# Mutating a minibinder against a UbiC transcription regulator-associated domain

A leucine on one of the target's β-strands stood out in this site: its backbone paired with a strand of the binder, while its side chain lay against a binder helix. The target was a UbiC transcription regulator-associated domain-containing protein from Actinomycetes, possibly a single domain of it, and the binder was an 84-residue minibinder.

Target sequence: MVFIERLRYLGDLPLSLDLTYLVPDIGTEVLGHALESEDVFPLIEQVSGQPLGSASLALEAIPADPHTAATLQLPDGAALLMLERLTSLDDGRPVDLEYIRMRGDRITMRGSLTRSST

Starting binder: HKNKLKKASLIARFPVGKEGPTPEQRKRIEELAEEIRQKAKEAGIKLDLDVEYVISDEPVPAEYPELLEKALRAVLQEIIDFFN

Structure prediction before any mutation:
Amino acid sequence: MVFIERLRYLGDLPLSLDLTYLVPDIGTEVLGHALESEDVFPLIEQVSGQPLGSASLALEAIPADPHTAATLQLPDGAALLMLERLTSLDDGRPVDLEYIRMRGDRITMRGSLTRSST
Amino acid sequence: HKNKLKKASLIARFPVGKEGPTPEQRKRIEELAEEIRQKAKEAGIKLDLDVEYVISDEPVPAEYPELLEKALRAVLQEIIDFFN
């Protein structure tokens, strides 16, 4: 597995700490890209030559451990949303496992803010 | 628009005290789950949504249920955006 850890921002605010595990053939190619500025999903489609097809998600609220709290600029024990996501290609091959620790106080303020419908 | 069948599965884990969810919590969460399933269907997504109640050995912070409900709506929107 190829492991990537990214700190995601909204402006200057650290929004989430994302841990990504990719299958080796895809992950090796993805590492050749500018990961700090590119979304992983389009890269997976680009390097695999196949569209993404399905996802399995688990959602949970947890208290922040000290490291995550410091990284996201939150008080110790602040509410985090943990999103586990397993993503498969259109042919059913699981290729991407992510653990996303998102600050909880931002969800209340954002609602659907993160994405616009086009 | 896309013609392909799209599918996702989602488990939402709600921490509860040793007595489990109250009838009011259960009803509210089940109504939310049905709303989420209907919105996924309208977006053309085959969503398998499970709600789990997880017994916590420690007191559950009062803000957690409401936070999870809001997060569940946001995650649905992310799933919709993922397939479109």

That leucine was target Leu59. The binder's first strand ran alongside target Ala55, Leu57 and Leu59, and its second helix covered the adjoining nonpolar surface. All structures, and all verdicts on binding, were computed rather than measured. Each mutant was made from the incumbent, the best binder so far, and compared with it.

## The helix over the target's leucines

Introducing Leu68→Lys into the binder sharply decreased its predicted affinity. From the second helix, Leu68 had rested against target Leu59, Glu60 and Ala61; with lysine, no reliable complex emerged. The likely cause was the cost of burying a charge in a largely nonpolar spot, which the nearby target Glu60 apparently could not offset. Leucine stayed.

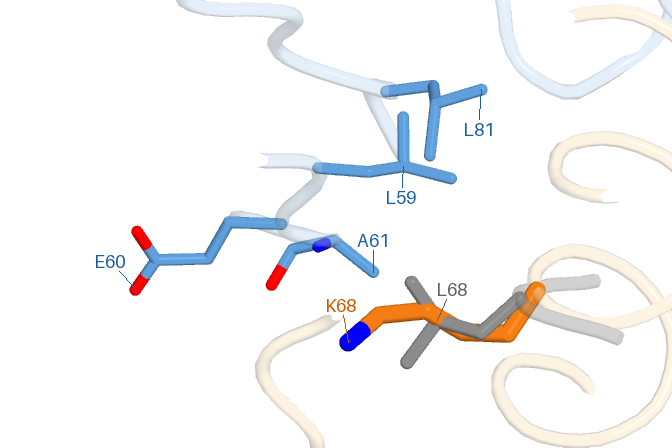
Binder Leu68→Lys, with the old side chain in gray, the new one in orange, and target Leu59, Glu60, Ala61 and Leu81 in blue. In every panel, a dashed line is a polar contact in that particular model; the description keeps to bonds found in a majority of the models.

The modeled complex suggested that Ile79→Met tightened binding relative to the incumbent. Both side chains, farther along the same helix, leaned on target Leu57. Elsewhere, binder Leu10 gained contact with target Leu59, and binder Lys70 with target Ile107. Flexible, unbranched methionine may have let the helix settle more comfortably while keeping the contact hydrophobic. This mutant became the incumbent.

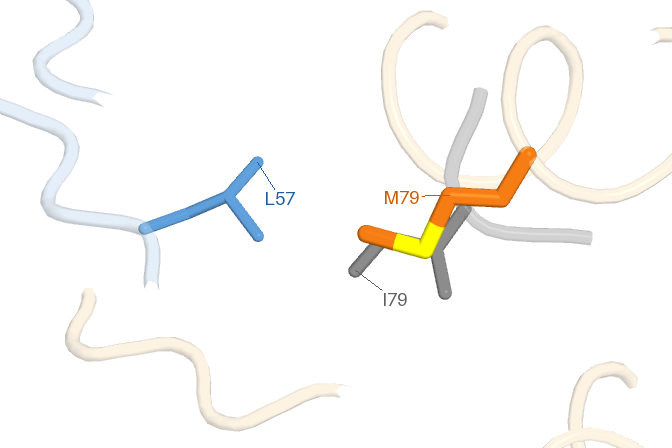
Binder Ile79→Met beside target Leu57.

Bottom line on Lys70→Arg: predicted binding was essentially unaffected. The lysine had lain against target Ile107, whereas arginine hydrogen-bonded to the backbone of target Gly104, and binder Phe82 picked up target Leu52. Either long, positive side chain seemed able to engage this target loop. The incumbent kept lysine.

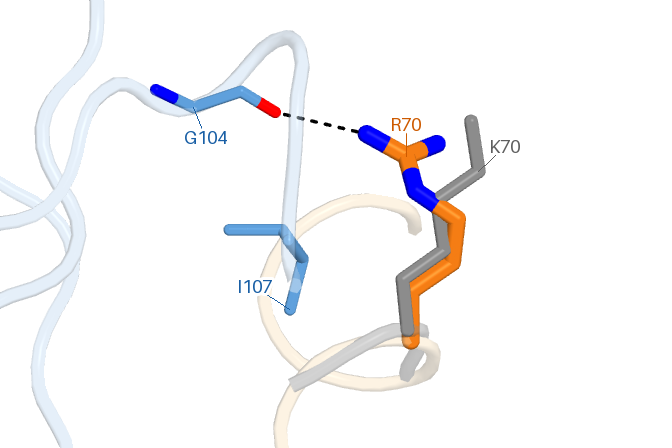
Binder Lys70→Arg with target Gly104 and Ile107.

Status of Lys70→Leu: computed affinity fell far below the incumbent's. Leucine might have seemed a natural partner for target Ile107, which the lysine had touched, but the binder could no longer be placed with confidence. Taken with the arginine result, this suggested that the position needed length and a charged or polar tip. The mutation was dropped.

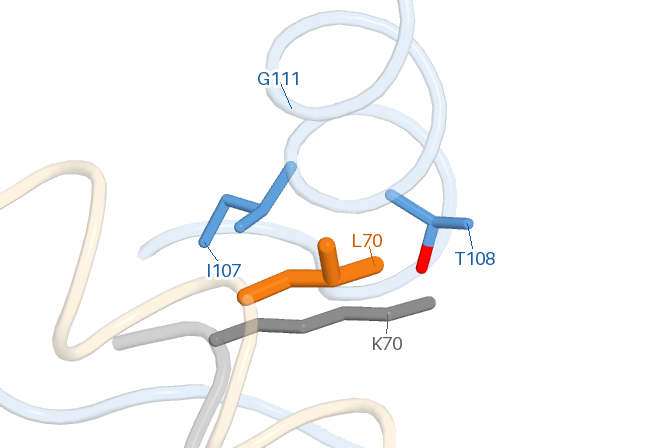
Binder Lys70→Leu with target Ile107, Thr108 and Gly111.

## The paired strand and the helix's C-terminal end

Introducing Leu10→Phe into the binder's strand greatly lowered its expected affinity. Leu10 had nestled against target Leu57 and Leu59, and the mutant had no dependable bound arrangement. Phenylalanine is also hydrophobic, so its larger, rigid ring was probably a poor fit for the space. Leu10 was retained.

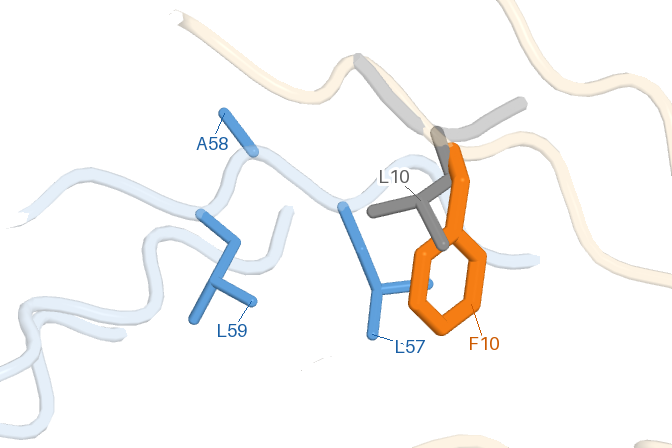
Binder Leu10→Phe with target Leu57, Ala58 and Leu59.

The model indicated that Glu78→Asp + Phe82→His strengthened binding over the incumbent. Near the end of the helix, Asp78 preserved the glutamate's salt bridge to target Arg85 and added contact with target Met109. His82 gave up the phenylalanine's packing against target Phe41 and only grazed target Asp39. The shorter acid may have fitted better, or a more polar ring may have suited the rim, but neither mutation was tested alone. Both were carried forward.

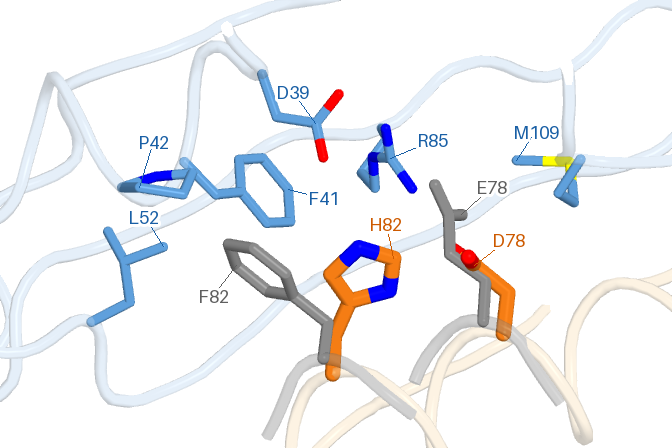
Binder Glu78→Asp + Phe82→His with target Asp39, Phe41, Pro42, Leu52, Arg85 and Met109.

Bottom line on Ser9→Trp: much poorer predicted binding. Ser9 had paired through its backbone with target Ala55 and Leu57 and had also hydrogen-bonded to target Ser56. The tryptophan mutant gave no trustworthy complex. Losing the hydroxyl and placing a bulky ring beside the paired strands could both have contributed. Serine remained.

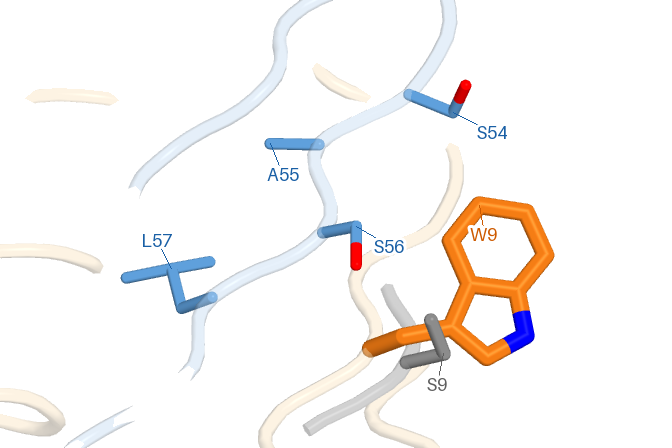
Binder Ser9→Trp with target Ser54, Ala55, Ser56 and Leu57.

Status of Ile11→Asn: the incumbent's modeled affinity was retained. The backbone hydrogen bonds from this strand position to target Leu57 and Leu59 survived, and binder Arg13 gained packing and a salt bridge with target Glu60, to no net benefit. Position 11 appeared to work mainly through its backbone, which would explain why a polar replacement was tolerated. The incumbent was unchanged.

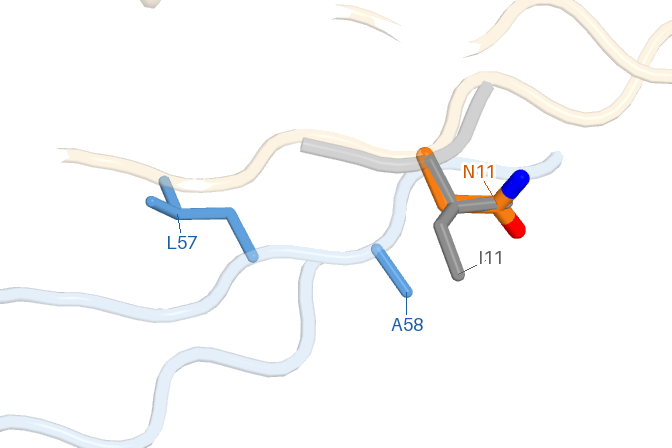
Binder Ile11→Asn with target Leu57 and Ala58.

## The helix's middle and N-terminal end

Introducing Ala71→Ser left predicted affinity about where it was. In mid-helix, alanine had touched target Leu59 and Leu81, and serine kept only Leu81. Binder Leu5 meanwhile reached target Gly53, and binder His82 hydrogen-bonded to target Asp39. Serine was presumably small enough to be accommodated despite its hydroxyl, but it was not adopted.

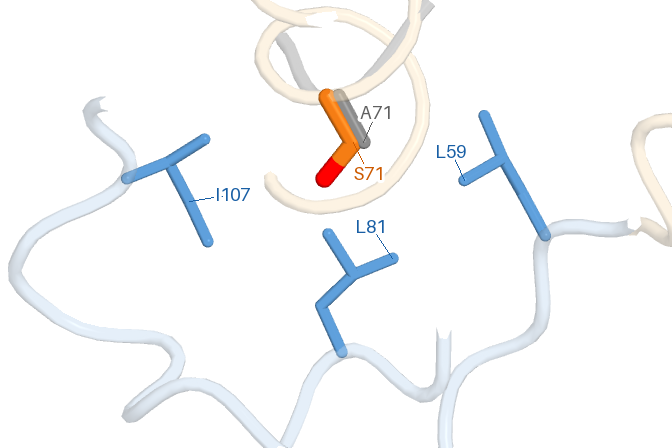
Binder Ala71→Ser with target Leu59, Leu81 and Ile107.

The modeled complex suggested that Ala71→Gly bound more tightly than the incumbent. Glycine merely brushed target Leu59, Leu81 and Ile107, but binder Leu68 now reached target Leu81. Binder Leu5 also gained target Gly53, while binder Leu10 lost target Leu59. Glycine usually costs a helix some stability; here, removing a side chain even as small as alanine's or serine's may have let the neighbors pack closer. Gly71 joined the incumbent.

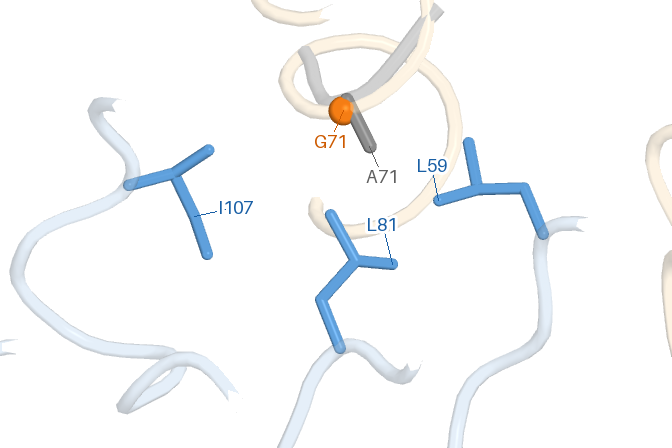
Binder Ala71→Gly with target Leu59, Leu81 and Ile107.

Bottom line on Tyr64→Lys: poorer binding was predicted. At the start of the helix, tyrosine had spread across target Ala61, Ile62 and Ala79, whereas lysine reached only Ala61. A slender, charged chain probably could not cover this nonpolar patch as a ring did. Tyrosine was kept.

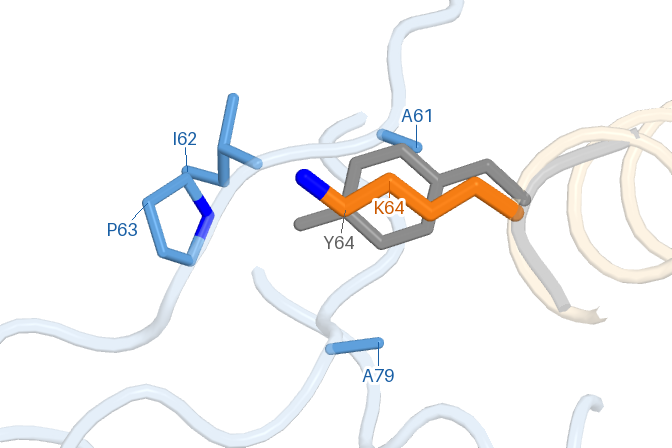
Binder Tyr64→Lys with target Ala61, Ile62, Pro63 and Ala79.

## The strand and the helix face beside it

Status of Leu10→Asn: computed affinity was greatly diminished against the incumbent. Leucine had packed against target Leu57; asparagine instead hydrogen-bonded to that residue's backbone and touched target Ser56. The binder shifted, its Leu5 leaving target Leu52, Gly53 and Ser54 as its Phe83 moved onto target Leu52, Ser54 and Thr87. Together with the phenylalanine result, this implied that position 10 needed both nonpolar character and a leucine-like size. The mutant was discarded.

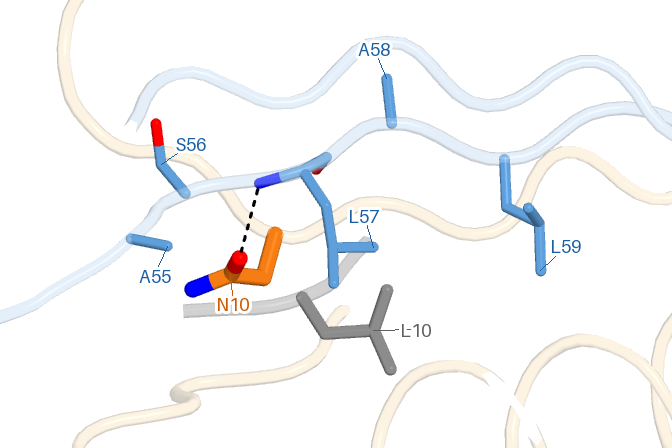
Binder Leu10→Asn with the target stretch from Ala55 to Leu59.

Introducing Ile11→Val made no appreciable difference to expected affinity. Valine kept the backbone pairing with target Leu57 and Leu59 and added contact with target Ala58. Both residues are β-branched and well suited to strands, and, as with asparagine, the side chain seemed to matter little. Isoleucine stayed.

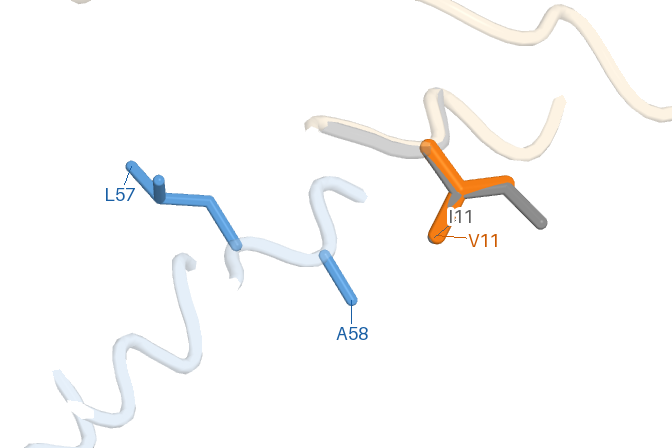
Binder Ile11→Val with target Leu57 and Ala58.

Modeling suggested that Tyr64→Thr + Val75→Phe severely loosened binding relative to the incumbent. Tyr64 had covered target Ala61, Ile62 and Ala79, and Val75, on the same helix face, had met target Leu83. No convincing complex was found for the mutant. Threonine may have left its patch uncovered, or phenylalanine may have crowded the center, but the effects could not be separated. Neither mutation was kept.

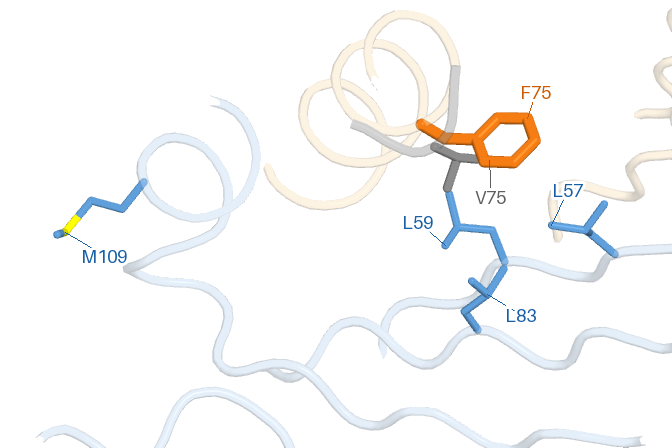
Binder Val75→Phe with target Leu57, Leu59, Leu83 and Met109.

Bottom line on Ile11→Val + Arg26→Lys: predicted binding held steady. Valine again preserved the strand pairing and touched target Ala58. Position 26, in the binder's first helix, made no lasting contact with the target as either arginine or lysine, so this charge-preserving swap probably had little to act on. The incumbent stood.

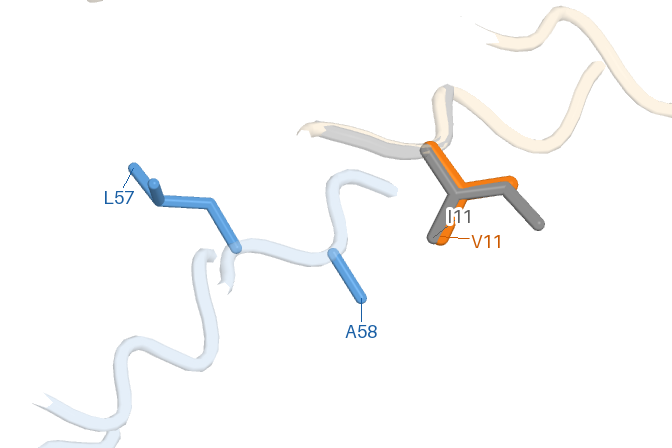
Binder Ile11→Val in the double mutant, with target Leu57 and Ala58.

Status of Ser9→Tyr + Val75→Ile: modeled affinity dropped below the incumbent's. Tyr9 kept the backbone bonds to target Ala55 and Leu57 but lacked serine's hydrogen bond to target Ser56. Ile75 retained target Leu83 and added target Leu59. Elsewhere, binder Leu5, Lys7 and Leu68 lost their packing against target Gly53, Ser54 and Leu81, respectively. A penalty for bulk at position 9 would agree with the tryptophan result, although the larger residue at 75 could also have lifted the helix. The pair was set aside.

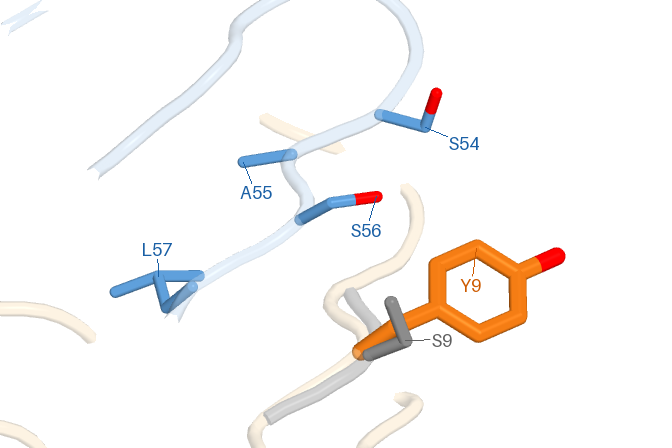
Binder Ser9→Tyr with target Ser54, Ala55, Ser56 and Leu57.

## The whole interface

The best design overall carried Ala71→Gly + Glu78→Asp + Ile79→Met + Phe82→His. Its complex was modeled with confidence, and it was predicted to bind far better than the starting binder.

Final binder: HKNKLKKASLIARFPVGKEGPTPEQRKRIEELAEEIRQKAKEAGIKLDLDVEYVISDEPVPAEYPELLEKGLRAVLQDMIDHFN

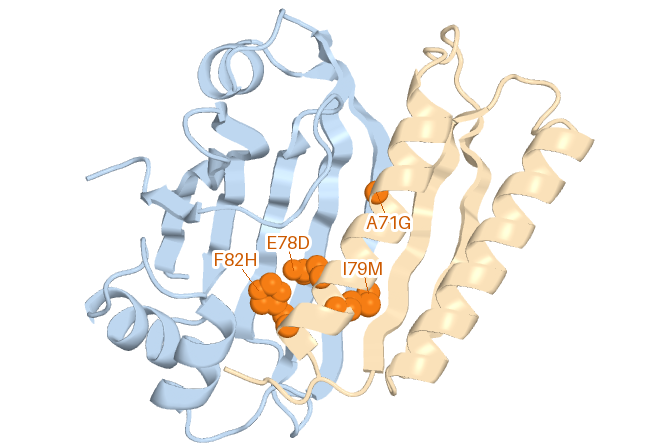
The final complex, with the target in pale blue, the binder in pale orange, and the side chains that differ from the start as orange spheres.

The predictions favored a binder that paired its backbone with the target strand from Gly53 to Leu59. On the binder's strand, they preferred a small hydrogen-bonding serine at position 9 and leucine at 10, while position 11 accepted isoleucine, valine or asparagine.

Along the binder's helix, they favored an aromatic ring at 64, leucine at 68, glycine at 71 and flexible methionine at 79, with Leu67, Leu72 and Val75 completing the nonpolar face. Charges suited the margins: a long, positive side chain at binder position 70, and an acid at 78 facing target Arg85, where aspartate was favored in combination with binder His82. Binder Asp81 also formed a salt bridge with target Arg110, though it was never varied.

The binder changes to avoid, by these predictions, were lysine at 64 or 68, leucine at 70, a bulkier or polar residue at 10, and a large ring at 9. Larger residues at 75 appeared only in unfavorable double mutants, so their own effect remained uncertain.